Reading a minibinder against NrdR, swap by swap

NrdR is a bacterial transcriptional repressor that controls ribonucleotide reductase genes. The site considered here spans two helical stretches and the loop between them, a surface that mixes charged and hydrophobic side chains.

Target sequence: MQCPFCKGSETAVIDSRETENGDTVRRRRTCEDCGKRFTTYERVEGVDLKVIKKDGNQENFDREKIKRGLIKATWKRPVSMLQIELLIEDVEAKLRQRELVEVKSWEIGNLVLNRLKKLDPLSYLLFATVYRDFGELADFEAEIKKLKEN

Starting minibinder, 92 residues: GKYEFEPLVSIFKRPDRVVVKIYIFVREKGEKKWELVAAVDKERVNGKEYPLYVVNSADDKELEKEARKVIKRAKKKLKKLFKEAVKEVDNQ

A model of the two together, with the target as the first chain:
Amino acid sequence: MQCPFCKGSETAVIDSRETENGDTVRRRRTCEDCGKRFTTYERVEGVDLKVIKKDGNQENFDREKIKRGLIKATWKRPVSMLQIELLIEDVEAKLRQRELVEVKSWEIGNLVLNRLKKLDPLSYLLFATVYRDFGELADFEAEIKKLKEN
Amino acid sequence: GKYEFEPLVSIFKRPDRVVVKIYIFVREKGEKKWELVAAVDKERVNGKEYPLYVVNSADDKELEKEARKVIKRAKKKLKKLFKEAVKEVDNQ
């Protein structure tokens, strides 16, 4: 990999760490030509997914938004974070096996809802009534706060 | 620090499934609004225990540093609560 400072080609990895969710490898590299160090992030090559919301606006696919929404929706339910992670991995895999670079927000919601229904029907109902669009997780935070205040 | 943390515990226990969760909420001191910043859980399903799972969603360096301390304490409490929950189920 070319050094971003001096353009030398002699660079070496001195440390590698997986990110917290395991989908990215963080590598610390050193340039043998100039001695400067830099960091690179490596993930599986894939197409960046664009989410088309109901109003026509676009945003990038963000699995962490889905994860936060599911964590909040299942807060008093017997649904573990491991189950949530596996659910999201399955949804993401389903989306990426398609040859499309764009996906409608309701398609993501349907994939999540279908899987959540099998996992825990009450969490499915909560998620369906509060989170109908991938991009509207903020309203769900307000619902969690109401539960805490009571 | 300038942050206030509040853990919230959720326990589900049946012979076929034990799930213990601790949600960690945060706010700046003086604010009314709480936000979820971290969570930990542990489960046993049909007699099989799964590793403890941690999520830390802090997006600020100071917040992340303080949250790590709270998460460490929450992990210890969760392990104790989980052991107690499993014992109660196994003694029923």

No experiment stands behind the structures or binding outcomes here; all are computed predictions. Each round makes one or two swaps in the template, the best design so far, and is judged against it. The first template is the starting design, which has no reliable modelled position on NrdR.

1. How would Glu43Gly change the binder's engagement with the target? Result: it weakens predicted engagement. Glycine removes an acidic side chain from the binder's third strand and generally suits strands poorly, but neither version docks convincingly, so no contact explains the loss.

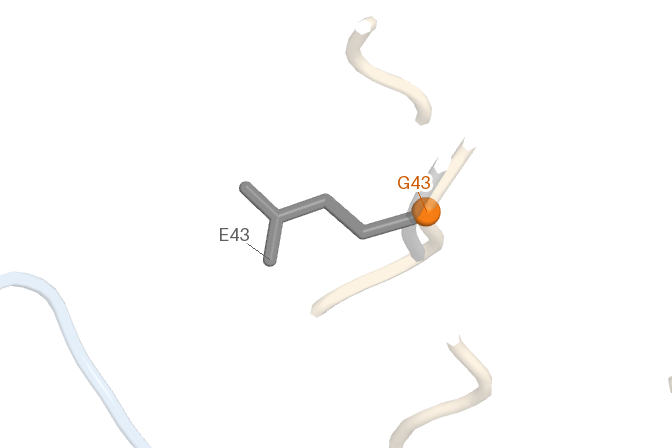
Glu43Gly, with the old binder laid onto the new pose, the old side chain gray and the new one orange; target residues, blue in these close-ups, are too distant to draw here. Throughout, dashed lines are the polar contacts of just the one model drawn; the text follows the consensus of the predictions, so the two can differ.

2. Is binding gained or reduced with Glu43Ile? Result: reduced, by prediction. Isoleucine usually suits strands, so strand preference alone seems unlikely to explain both losses at this position. The binder's placement remains uncertain.

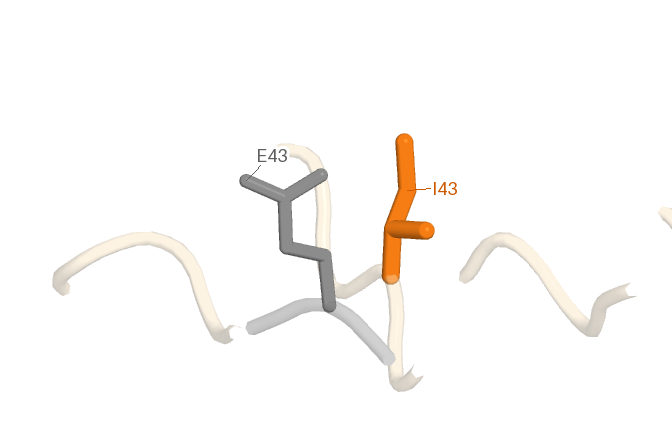
Glu43Ile, with the old binder overlaid on the new pose and no target residue near enough to draw.

3. Suppose someone swaps in Arg17Lys and Phe25His. Is that an upgrade for binding? Result: no, a predicted downgrade. These second-strand swaps keep a positive charge and make a ring more polar, respectively. Without a trustworthy pose or separate tests, neither can take the blame.

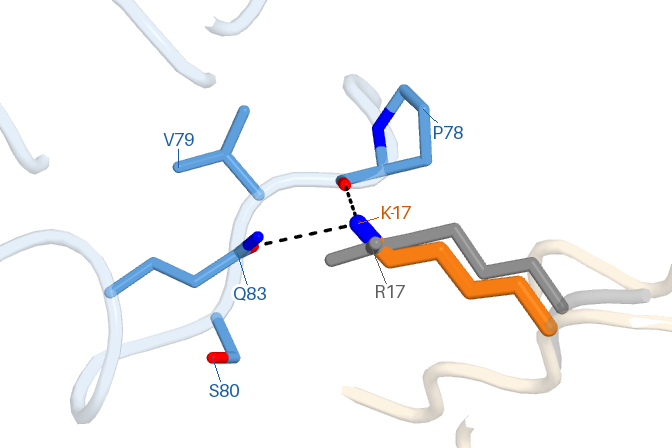
Arg17Lys with target Pro78, Val79, Ser80 and Gln83.

4. How would Ser10Val with Tyr23Leu change engagement? Result: the pair is expected to weaken it. Hydroxyl-bearing residues on the binder's first and second strands become purely hydrophobic, but there are no dependable contacts to interpret.

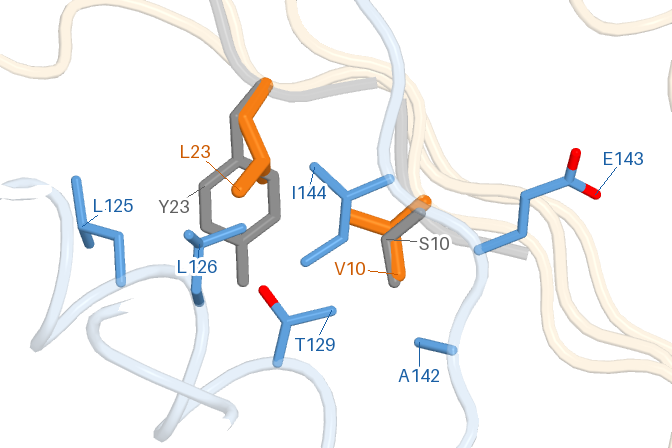
Tyr23Leu and Ser10Val, old binder overlaid on the new pose, with target Leu125, Leu126, Thr129, Ala142, Glu143 and Ile144.

5. Is binding gained or reduced with Glu43Asn? Result: predicted binding is reduced. Like glycine and isoleucine, asparagine removes the negative charge, which hints that glutamate itself is useful here. With the docking unresolved, that remains an inference.

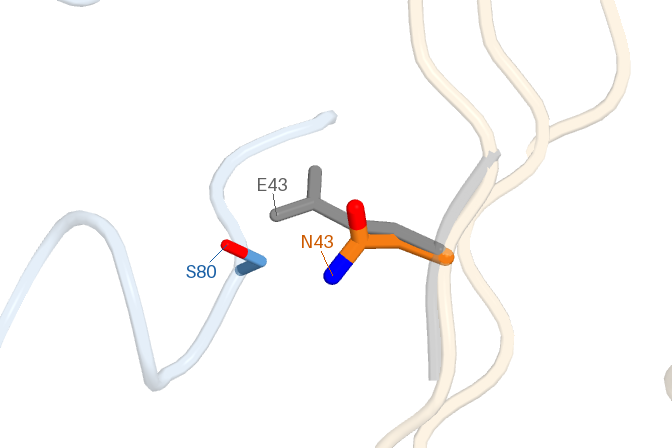
Glu43Asn, old binder overlaid on the new pose, with target Ser80.

6. Would swapping in Val19Ala be an upgrade? Result: no, a downgrade in computed binding. Alanine offers less hydrophobic surface on the binder's second strand, though neither model is firm enough to show whether that is the cause.

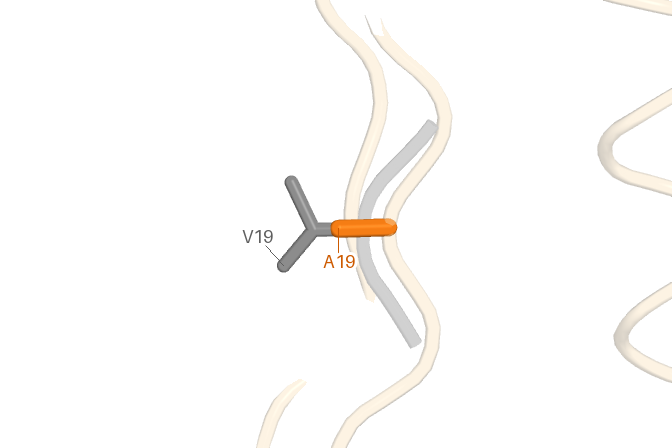
Val19Ala, with the old binder overlaid on the new pose and no target residue within drawing range.

7. What do Lys21Tyr and Asp41Met do to engagement? Result: they weaken it in the prediction. The binder loses a positive charge on its second strand and a negative one on its third. Its location on NrdR is still unsettled, leaving the drop unexplained.

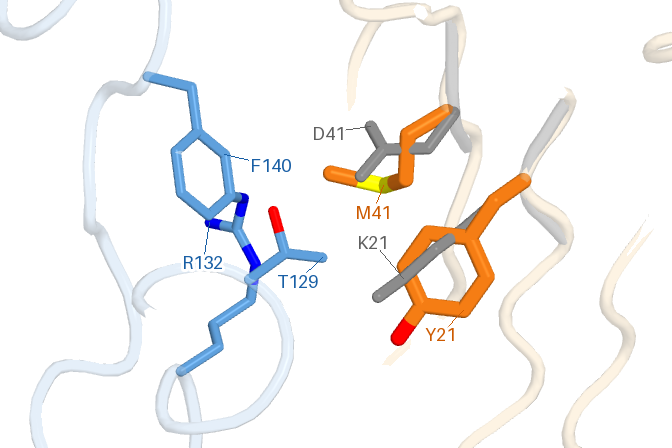
Lys21Tyr and Asp41Met, old binder overlaid on the new pose, with target Thr129, Arg132 and Phe140.

8. Is binding gained or reduced with Phe12Asp and Phe25Leu? Result: reduced, as modelled. The binder's first and second strands each give up an aromatic ring, with no credible pose to show the consequences. The starting design is still the template.

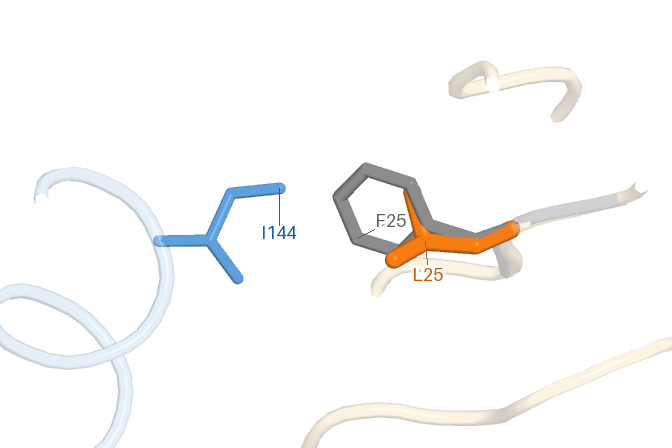
Phe25Leu, old binder overlaid on the new pose, with target Ile144.

9. Suppose someone swaps in Ser57Phe. Is that an upgrade? Result: yes, a large predicted upgrade. With serine in this loop, the binder cannot be placed reliably. With phenylalanine it can, and the ring rests against target Arg68 and Ile71. A plausible reason is that the broad ring covers both the isoleucine and the hydrocarbon stem of the arginine, which small, polar serine cannot do. Phe57 joins the template.

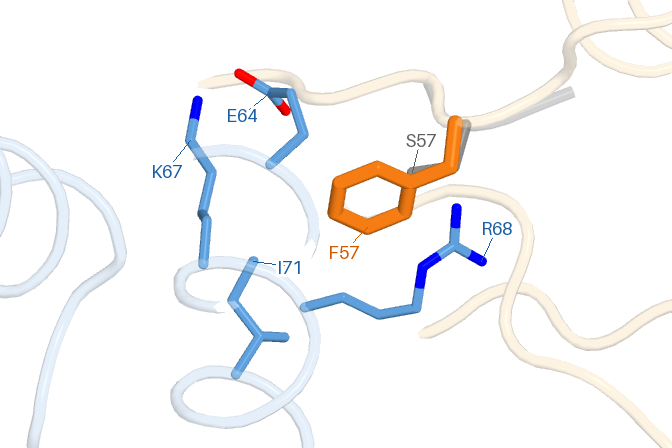
Ser57Phe with target Glu64, Lys67, Arg68 and Ile71.

10. How would Tyr53Phe and Val55Ile, both on the fifth strand, change engagement? Result: they weaken modelled engagement. Binder Tyr53 lies against target Met81, Leu82 and Glu85 and hydrogen-bonds to that glutamate. Phenylalanine, lacking the hydroxyl, keeps only Met81 and Leu82. Binder Ile55 retains valine's contacts with target Ile71 and Met81 and adds Lys67. The cost could come from leaving a nonpolar ring near Glu85 or from the extra bulk at position 55; the pair cannot separate these. Neither swap is kept.

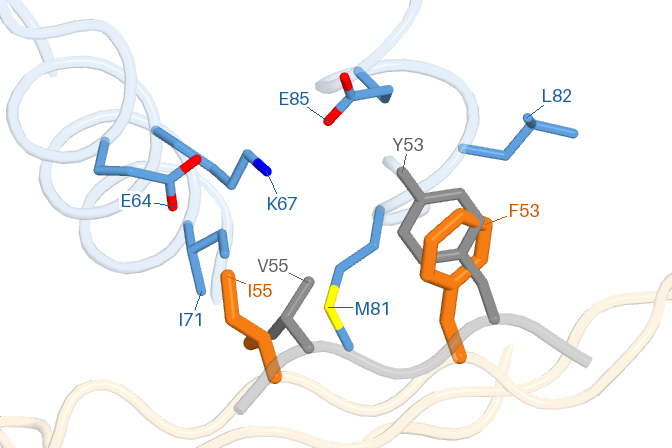
Tyr53Phe and Val55Ile with target Glu64, Lys67, Ile71, Met81, Leu82 and Glu85.

11. Is binding gained or reduced with Tyr53Asp and Phe57Gln? Result: predicted binding is sharply reduced. In the template, Tyr53 meets target Met81, Leu82 and Glu85, while Phe57 meets target Arg68 and Ile71. With both rings gone, the binder no longer has a reliable placement. Aspartate may repel Glu85, and glutamine may be too polar for Ile71, but their shares of the damage are unknown. The template stands.

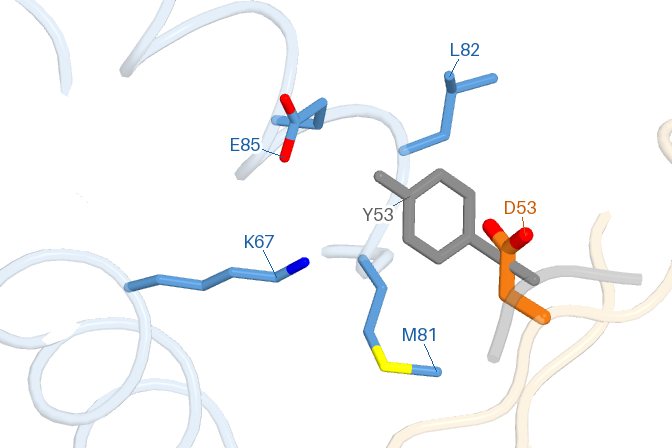
Tyr53Asp with target Lys67, Met81, Leu82 and Glu85.

12. Suppose Tyr23Pro and Phe25Trp go into the second strand. Is that an upgrade? Result: yes, an upgrade in predicted binding. Binder Tyr23 contacts target Ile71 and Trp75 and hydrogen-bonds to the Ile71 backbone; proline keeps only the Trp75 contact. Binder Phe25 has no consistent partner, whereas the larger tryptophan reaches target Lys72. Elsewhere, binder Leu36 settles against target Arg68 and Ile71, while binder Val19 leaves target Pro78 and binder Tyr53 leaves target Leu82. Proline usually disrupts strands, but a smaller residue near a larger one may let this sheet sit differently against the helix. Both swaps enter the template and share the credit.

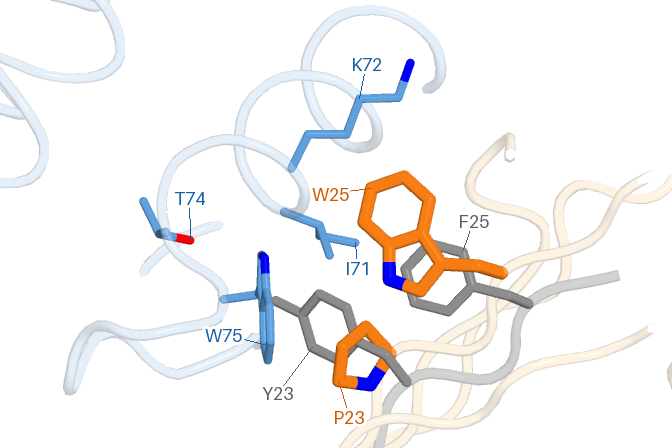
Tyr23Pro and Phe25Trp with target Ile71, Lys72, Thr74 and Trp75.

13. How would Phe57Leu change engagement? Result: it is predicted to weaken it. In the current template, Phe57 spans target Lys67, Arg68 and Ile71, while leucine reaches only Arg68. Being hydrophobic is apparently not enough at this loop position, and the ring's breadth seems to matter. Phe57 stays.

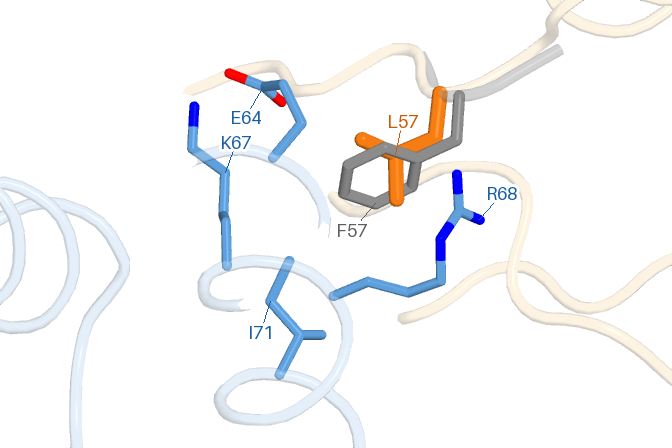
Phe57Leu with target Glu64, Lys67, Arg68 and Ile71.

14. Is binding gained or reduced with Val19Leu and Tyr53His? Result: gained, according to the prediction. Binder Val19 only grazes target Ser80, but the longer leucine lies along Pro78, Val79 and Ser80 in the target's loop. Binder His53 keeps target Met81 and gives up tyrosine's packing and hydrogen bond with Glu85, so that bond appears dispensable here. Binder Trp25 also picks up target Trp75, while binder Ser10, Leu36 and Glu43 lose packing against target Trp75, Arg68 and Ser80, respectively. Better coverage of the loop may outweigh those losses, though neither swap is tested alone. Both are carried forward.

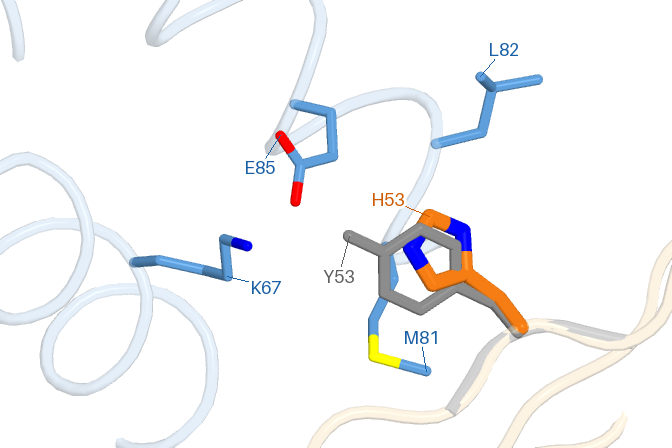
Tyr53His with target Lys67, Met81, Leu82 and Glu85.

15. Would swapping in Val40Met be an upgrade? Result: no, more of a wash for predicted binding. Valine and methionine alike only brush target Met81 from the third strand, so the added length brings no new packing. Binder Ala39 loses its contact with Met81, and binder Phe57 its contact with target Lys67, at no clear overall cost. The template keeps Val40.

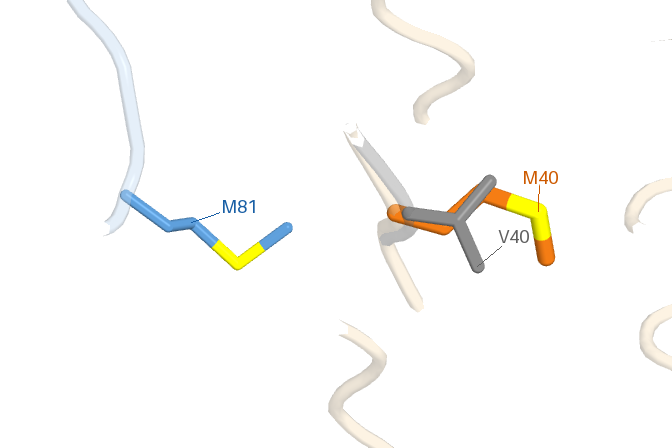
Val40Met with target Met81.

The best design overall comes from round 14. It carries Val19Leu, Tyr23Pro, Phe25Trp, Tyr53His and Ser57Phe, ranks far above the start in predicted binding, and has a confidently modelled interface.

Final sequence: GKYEFEPLVSIFKRPDRVLVKIPIWVREKGEKKWELVAAVDKERVNGKEYPLHVVNFADDKELEKEARKVIKRAKKKLKKLFKEAVKEVDNQ

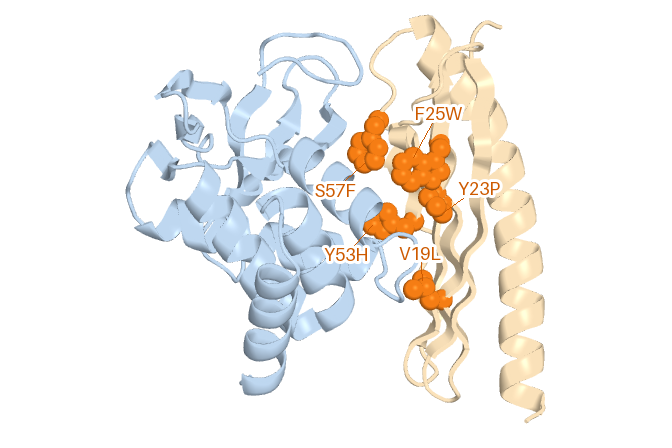
The whole final complex, with the target pale blue, the binder pale orange and side chains that differ from the start as orange spheres.

So what does NrdR want from a binder? Along the target helix bearing Lys67, Arg68, Ile71 and Lys72, the predictions favor broad, mostly nonpolar side chains, despite the positive charges. The clearest case is an aromatic ring at binder position 57, where phenylalanine beats both serine and leucine in single swaps. Binder Trp25 and Leu36 extend that cover, and binder Glu35 forms a salt bridge with target Lys72.

At the target's loop, the models favor packing combined with hydrogen bonds to the backbone. Binder Leu8, Pro23 and Trp25 gather around target Trp75, while binder Phe12 and Leu19 cover target Pro78 and its neighbors. Binder Ser10, Arg17 and Lys21 supply the backbone bonds, and binder Glu43 bonds to target Ser80. On the next helix, target Met81 is met by binder Ala39, Asp41, His53 and Val55, and target Leu82 by binder Tyr50.

The predictions argue most strongly against replacing the rings at binder positions 53 and 57 together with aspartate and glutamine, and they give no reward for methionine at position 40. More tentatively, since those variants lack reliable poses, they disfavor shrinking binder position 19 to alanine or exchanging Glu43 for a neutral residue.